The target is DUF7282 domain-containing protein.

Target sequence: MKKHLMTSAFLAATLASGSALAMDNMKVGVWGDNQSVADGTVTAKKVVAEENGWLVVHRTDESGKPGPVVAHAPLRKGKNSDVAAILTEDVKSGDMLMLMLHSEDGGMKTGIFEYTLGAKEDGPIKKDGKLVMKTITAK

Starting binder sequence: QKKKLEKRLNKLEEIAKKTIKEDFGIEVNVSLEELLKIIEKIIKKYPDKSFVLKPTYNQMKELKKQIKKA

The predicted pose of the binder on its target:
């Protein structure tokens, strides 16, 4: 009789403490390496997004200012691995690219990328006042 | 020109098949024309689960159009 009641109490405590602790607190970010883009793709190794959004590839240079968009790919909320974006123009060895996290503005209406440089729709994400991005050089 | 566009379209086909497997658990090995029909049906039936597949489909259609012009 005592064991039966103690078992019930232990089960209740175990269930209360057994919260599947696997909350993956992934930091928002973009990871990617210098890479060949001769196959017409640019790949981010990992992107962590807080909401559905876009990986956007901008041209850039040593000034560090984002230039025209040359590729984009959709992102799911959470961790995205090996995100490949298809280039819309040729990129040469030595060209600099920014792999940048952008929002899905337009209220999730379309899944259509609507960003142009300086536009409000699907614009870049900032964390702590900084763009979430990685600069790479095409090999 | 035409060869570069075809390689990009082939890459998008790989991405689409991978997305369908990952998001819907279905492995497809069909022609491009059949793949586009399958994707269109998925997007219509499951719009809330197609946020990756829909932009991929749109890019495939655009590249197919460009290849015809090339």
């Amino acid at each position: 009789m005592k064991k039966h009641l103690m078992t019930s109490a232990f089960l209740a405590a175990t269930l209360a403490s057994g919260s599947a602790l696997a909350m993956d607190n992934m930091k928002v970010g973009v990871w990617g390496d210098n890479q060949s883009v001769a196959d017409g793709t640019v790949t981010a190794k990992k992107v962590v997004a807080e909401e559905n959004g876009w990986l956007v590839v901008h041209r850039t240079d040593e000034s560090g200012k984002p230039g025209p968009v040359v590729a984009h790919a959709p992102l799911r909320k959470g961790k995205n691995s090996d995100v490949a974006a298809i280039l819309t123009e040729d990129v040469k060895s030595g060209d600099m690219l920014m792999l940048m996290l952008h929002s899905e503005d337009g209220g999730m209406k379309t899944g259509i990328f609507e960003y142009t440089l300086g536009a409000k729709e699907d614009g870049p994400i900032k964390k702590d006042g900084k763009l979430v991005m990685k600069t790479i050089t095409a090999k | 020109q035409k060869k570069k566009l075809e390689k990009r379209l082939n890459k998008l086909e790989e991405i689409a098949k991978k997305t369908i497997k990952e998001d819907f658990g279905i492995e497809v090995n069909v022609s491009l024309e059949e793949l586009l029909k399958i994707i269109e049906k998925i997007i219509k039936k499951y719009p809330d689960k197609s946020f990756v597949l829909k932009p991929t489909y749109n890019q495939m259609k655009e590249l197919k159009k460009q290849i015809k012009k090339a």

All structures and binding outcomes here are computational estimates, and none has been measured.

## Mutant 1: E22R/F51Q/K54H/Q59K

E22R/F51Q/K54H/Q59K makes the modelled interaction far weaker than that of the starting binder, which remains the parent sequence. In the parent, binder F51 on helix 3 rests against target N52, while binder K54 lies along target T110 and hydrogen-bonds to its backbone. Binder E22 and Q59 only graze the target. The mutant cannot be placed reliably, so disruption at positions 51 and 54 is a plausible cause but an unproven one.

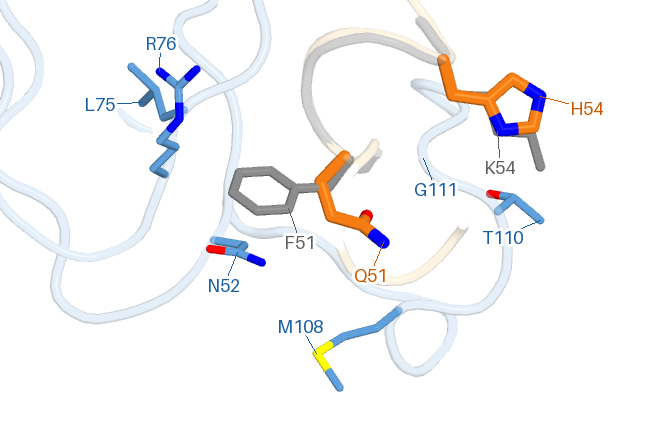
F51Q/K54H is overlaid on the parent pose near target N52, L75, R76, M108, T110 and G111, with old side chains gray, new ones orange and target residues blue. Only one of the repeated predictions is pictured each time, with dashes for its possible hydrogen bonds; a bond that most other predictions lack is treated as absent in the text.

## Mutant 2: L12F/E22Q/D23E/V52M

With L12F/E22Q/D23E/V52M, the design is a poorer predicted binder. The parent sets L12 against target I86 and V52 against target P74 and R76, and its D23 forms a salt bridge with that arginine. All three side chains grow, which may crowd these contacts, although no dependable pose is available to check this.

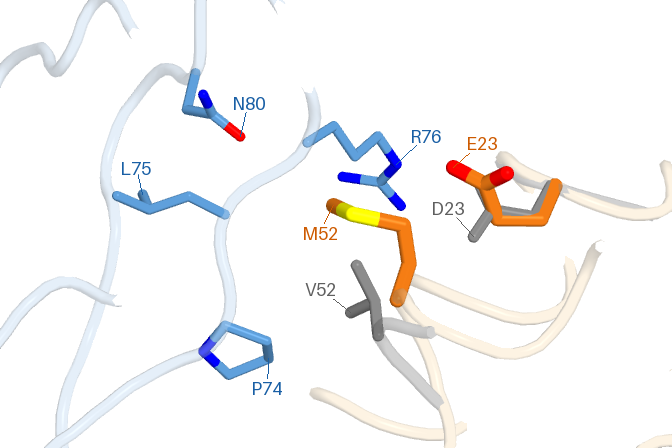
V52M/D23E is superimposed on the parent pose beside target P74, L75, R76 and N80.

## Mutant 3: F51Q/K54L

F51Q/K54L causes the modelled interface to deteriorate sharply, leaving no clear binding pose. Glutamine replaces the aromatic ring next to target N52 with a flexible polar group, and leucine removes the long, charged side chain beside target T110. Either loss could account for the result.

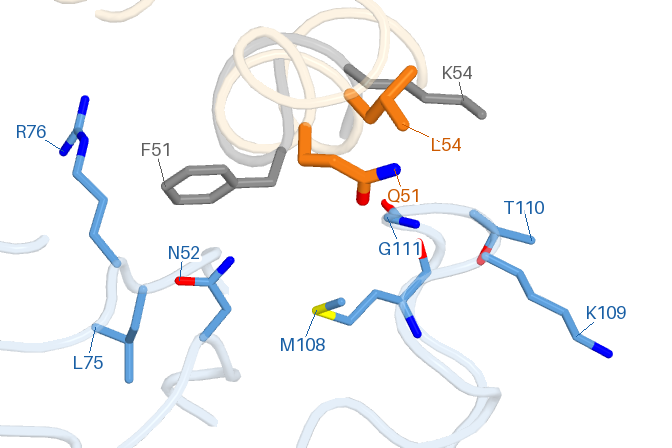
F51Q/K54L is laid onto the parent pose, with target residues including N52, T110 and G111.

## Mutant 4: K11G/V52F/K54P/N58D

The K11G/V52F/K54P/N58D mutant is a much poorer predicted binder, and its placement is uncertain. Glycine removes the side chain that meets target T41, and phenylalanine adds bulk where valine sits against target P74 and R76. Proline replaces the lysine that engages target T110. Glycine and proline also tend to destabilize helices, so the binder's own shape may suffer.

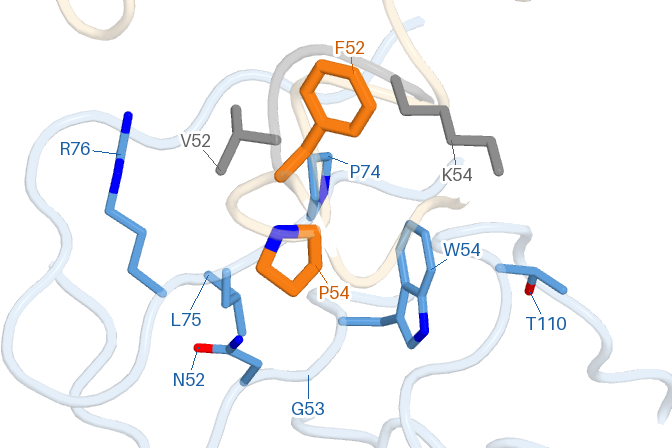
K54P/V52F is overlaid on the parent pose near target W54, P74, R76 and T110.

## Mutant 5: K11L

K11L alone weakens the modelled interaction. The parent's lysine, on helix 1, leans against target T41, and leucine gives up its reach and charge for a branched hydrocarbon. With no trustworthy pose for the mutant, the contacts do not explain the decline.

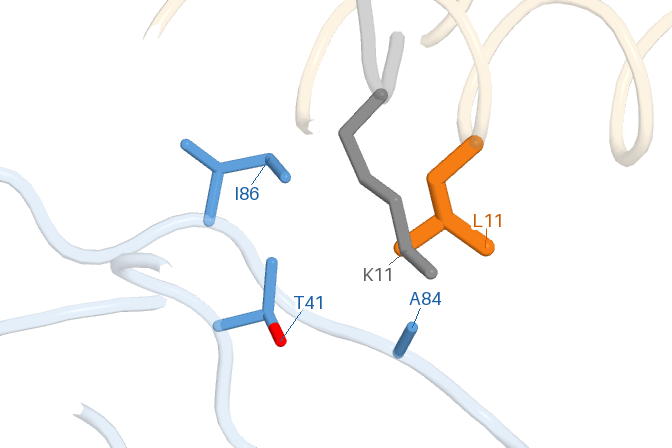
Binder K11L is shown with target T41, A84 and I86.

## Mutant 6: F51L

After F51L, the modelled interaction is essentially unchanged, and the mutation is not kept. Leucine only brushes target N52, P74 and M108, whereas phenylalanine rests against N52. The binder also shifts, bringing its K54 against target G111 and letting its N58 hydrogen-bond to that glycine's backbone. These gains may offset the looser contact at position 51.

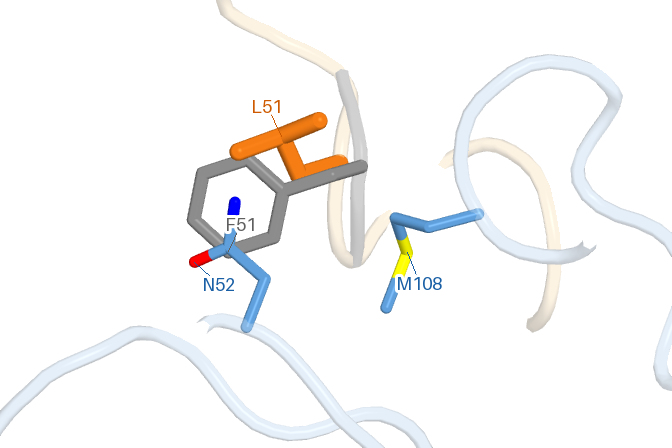
F51L appears beside target N52 and M108, with the parent laid onto the new pose.

## Mutant 7: P55A

P55A makes the modelled interaction much stronger, and this mutant becomes the parent sequence. Alanine meets the same target residues as proline: W54, P74 and G111. Elsewhere, binder R8, I15 and V52 gain contacts with target T88, I86 and L75, respectively, while R8 loses its salt bridge to target D90. Alanine stays small and restores a backbone NH, so it may let helix 3 form more regularly and the whole binder settle more closely.

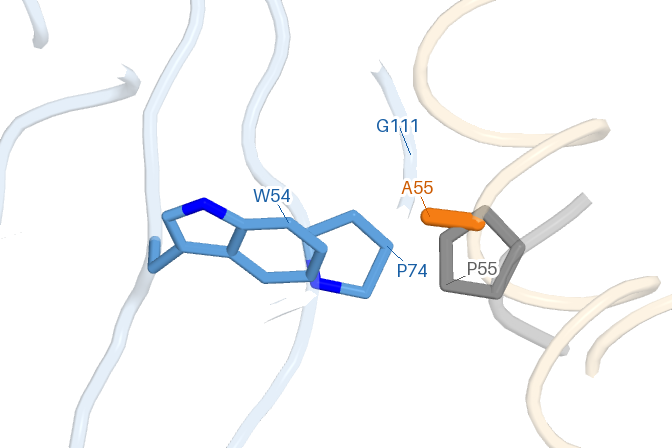
Binder P55A is shown among target W54, P74 and G111.

## Mutant 8: K11L/T56Y

Adding K11L/T56Y improves the modelled interface, and both mutations are carried forward. In the P55A parent, binder K11 contacts target D39, T41 and I86, forming a salt bridge with D39. Leucine keeps only T41 and I86, whose nonpolar surfaces suit it. At binder position 56, tyrosine lies against target P74, which threonine scarcely reaches, and aromatic rings often pair well with proline. Since K11L alone is unfavorable in mutant 5, the gain may come from the tyrosine or from leucine fitting differently after P55A.

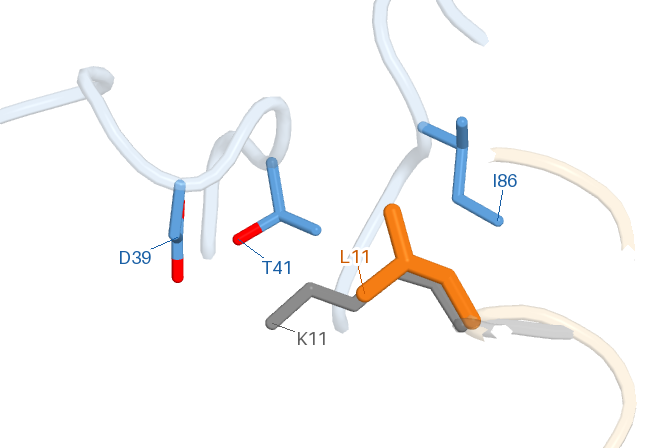
Binder K11L is drawn next to target D39, T41 and I86.

## Mutant 9: I15L

I15L leaves predicted binding about level, so the parent sequence keeps isoleucine. Both isomers make hydrophobic contact with target I86, suggesting that either shape fits here. New contacts from binder F51 to target P74 and from binder K54 to target T110 bring no clear benefit.

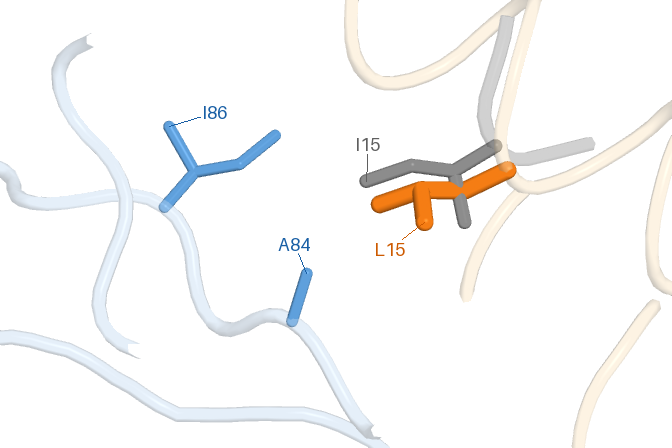
Binder I15L is shown beside target A84 and I86.

## Mutant 10: L11Y/V52D/N58Y/Q59N

L11Y/V52D/N58Y/Q59N yields a far poorer predicted binder with no settled pose. In the parent, V52 sits against target P74, L75 and R76. Aspartate could pair with the arginine, but burying a charge beside the other two is probably costly. The tyrosines also add bulk where binder L11 meets target T41 and I86 and where binder N58 meets target I112, so no single mutation can be blamed.

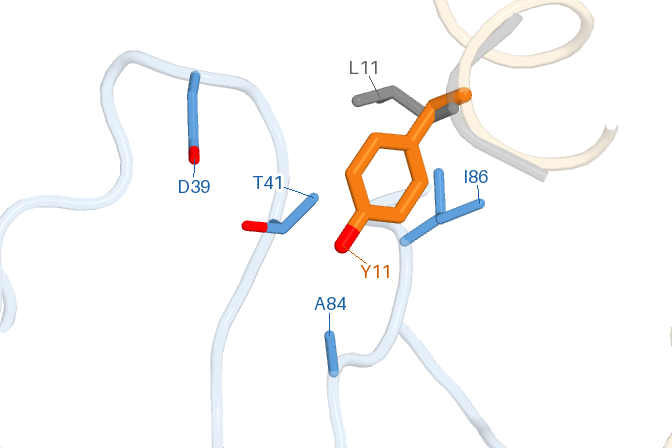
Binder L11Y appears with target D39, T41, A84 and I86.

## Mutant 11: R8I

With R8I, the modelled interface deteriorates greatly. The parent's arginine lies across target I86 and T88 and hydrogen-bonds to the T88 backbone. Isoleucine retains only the I86 contact, and binder L11 loses touch with target T41. Helix 1 may be less securely seated when its link to T88 goes and nothing replaces it.

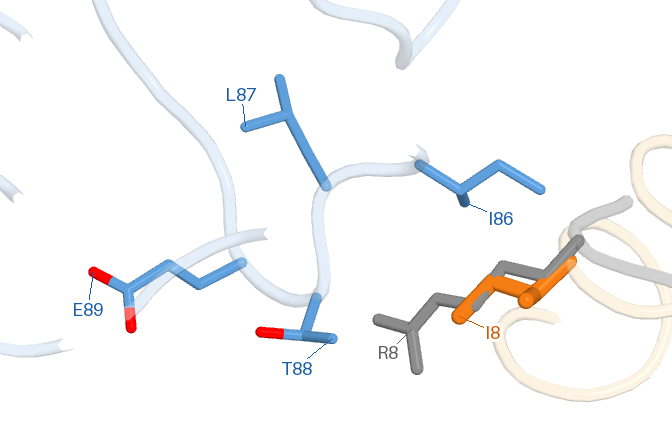
Binder R8I is shown alongside target I86, L87, T88 and E89.

## Mutant 12: F51A

F51A weakens the modelled interaction severely. In the current parent, the ring contacts target N52, W54, L75, E104 and G111, whereas alanine just skims G111. The hydrogen bond from binder R8 to target T88 disappears too. Given that leucine is tolerated in the starting binder, position 51 seems to need a sizeable hydrophobic side chain, though not necessarily an aromatic one.

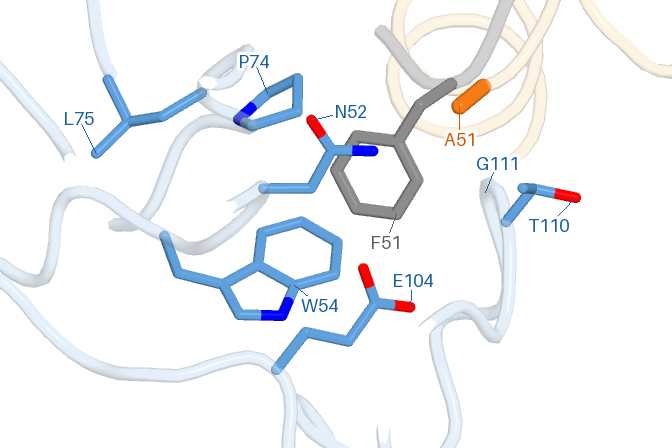
Binder F51A is drawn among target N52, W54, P74, L75, E104, T110 and G111.

## Mutant 13: L11F/L12I/A55G/Q59E

The combination L11F/L12I/A55G/Q59E is a much poorer predicted binder. Binder F11 adds a contact with target A84 and binder I12 still meets target I86, but binder I15 loses its hold on I86. Glycine at position 55 no longer reaches target W54 and only grazes P74 and G111, while binder E59 stays peripheral. Losing alanine's methyl group could leave a gap and loosen helix 3, although A55G is not tested alone.

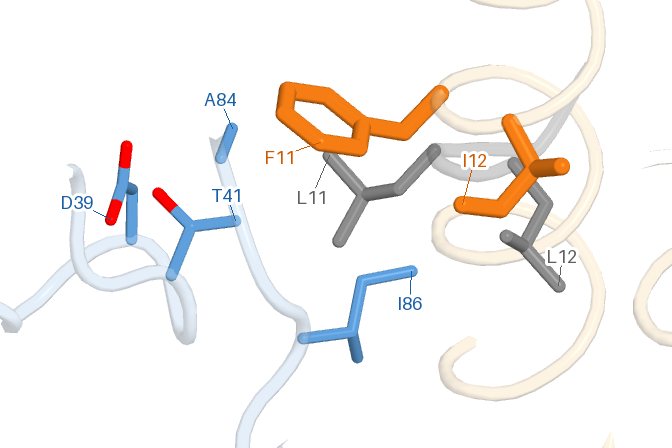
Binder L11F/L12I is shown near target D39, T41, A84 and I86.

## Mutant 14: K7L/R8K/K18L/Y56P

K7L/R8K/K18L/Y56P makes the modelled interaction far weaker, and no reliable pose emerges. Binder K7 and K18 have little or no steady contact in the parent, which points tentatively to the other two mutations. Lysine may not reproduce the arginine's hydrogen bond to target T88. Proline removes the ring that covers target P74 and may also distort helix 3.

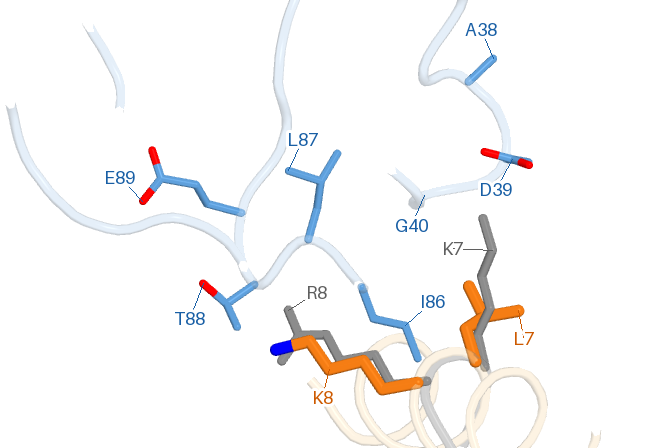
R8K/K7L is overlaid on the parent pose near target A38, D39, G40, I86 and T88.

## Mutant 15: A55N/N58S

Under A55N/N58S, the modelled interface deteriorates steeply. Asparagine at position 55 keeps the contacts with target W54, P74 and G111 and even adds a hydrogen bond to the G111 backbone. Serine at position 58 loses the contact with target I112. That loss, or the cost of fitting a larger polar group beside the target's tryptophan, may outweigh the new bond.

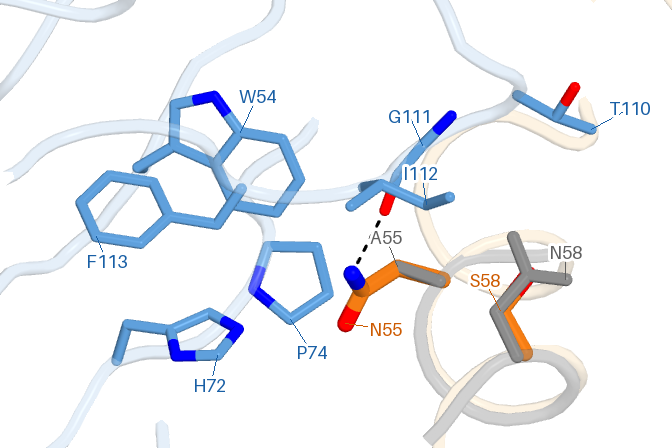
Binder A55N/N58S appears with target residues including W54, P74, G111 and I112.

## Mutant 16: L11V/L12S

L11V/L12S gives a poorer predicted binder. The shorter valine reaches target I86 but not T41, and serine makes only a glancing contact with I86. Binder I15 also leaves I86, and binder R8 trades its contact and hydrogen bond with target T88 for a salt bridge to target D90. Thinner hydrophobic cover over I86, together with the lost backbone link, is a reasonable explanation.

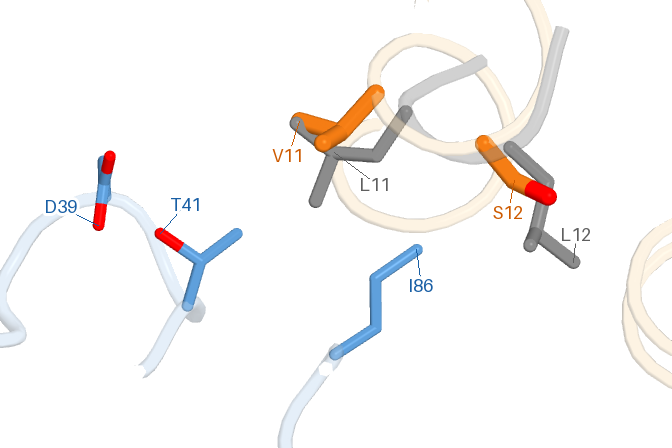
Binder L11V/L12S is shown beside target D39, T41 and I86.

## Mutant 17: R8I/L12A/I15L/L53A

R8I/L12A/I15L/L53A strengthens the modelled interaction, and all four mutations are kept. Binder I8 again contacts target I86 without bonding to T88, but now binder K4 hydrogen-bonds to the T88 backbone, and binder K18 to the backbone of target D82. Binder A12 hardly reaches I86, while binder L15 spans target A84 and I86. Position 53 has no stable target contact before or after.

On their own, R8I is strongly unfavorable and I15L is neutral, so the gain depends on the combination. The smaller alanines may let helix 1 reseat so that K4 takes over the arginine's role.

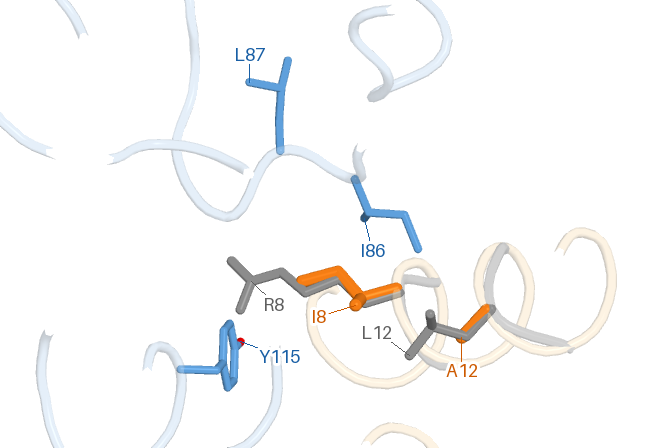
R8I/L12A is drawn with target I86, L87 and Y115, with the parent laid onto the new pose.

## The final design and what the predictions favor

Mutant 17 is the best design overall. It carries R8I/K11L/L12A/I15L/L53A/P55A/T56Y, has a confidently modelled interface, and is a far better predicted binder than the starting sequence.

Final binder sequence: QKKKLEKILNLAEELAKKTIKEDFGIEVNVSLEELLKIIEKIIKKYPDKSFVAKAYYNQMKELKKQIKKA

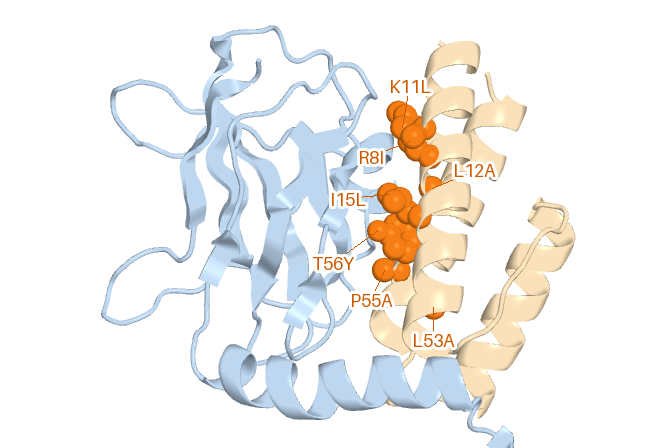
The whole final complex has the target in pale blue, the binder in pale orange and the side chains that differ from the start as orange spheres.

The predictions favor a binder that covers two largely hydrophobic patches. On helix 1, aliphatic side chains at positions 8, 11 and 15 surround target I86 and extend to T41 and A84. Polar contacts flank them: binder K4 and K18 bond to the target backbone at T88 and D82, and binder D23 pairs with target R76. Isoleucine at position 8 and a small residue at 12 are favored only in a combination that preserves a hydrogen bond to T88.

On helix 3, the predictions favor a large hydrophobic residue at position 51 against target N52, W54 and L75, and alanine at 55 against target W54 and P74. Valine at 52 and tyrosine at 56 complete the cover around P74, though neither is tested in isolation, and binder Q66 contacts target Y115.

The clearest things to avoid are alanine at position 51, proline at 55 and an uncompensated loss of the bond to target T88. Combined mutants also argue, less directly, against glycine or proline elsewhere in the contacting helices, glycine at 55, and polar residues at 51, 52 or 55.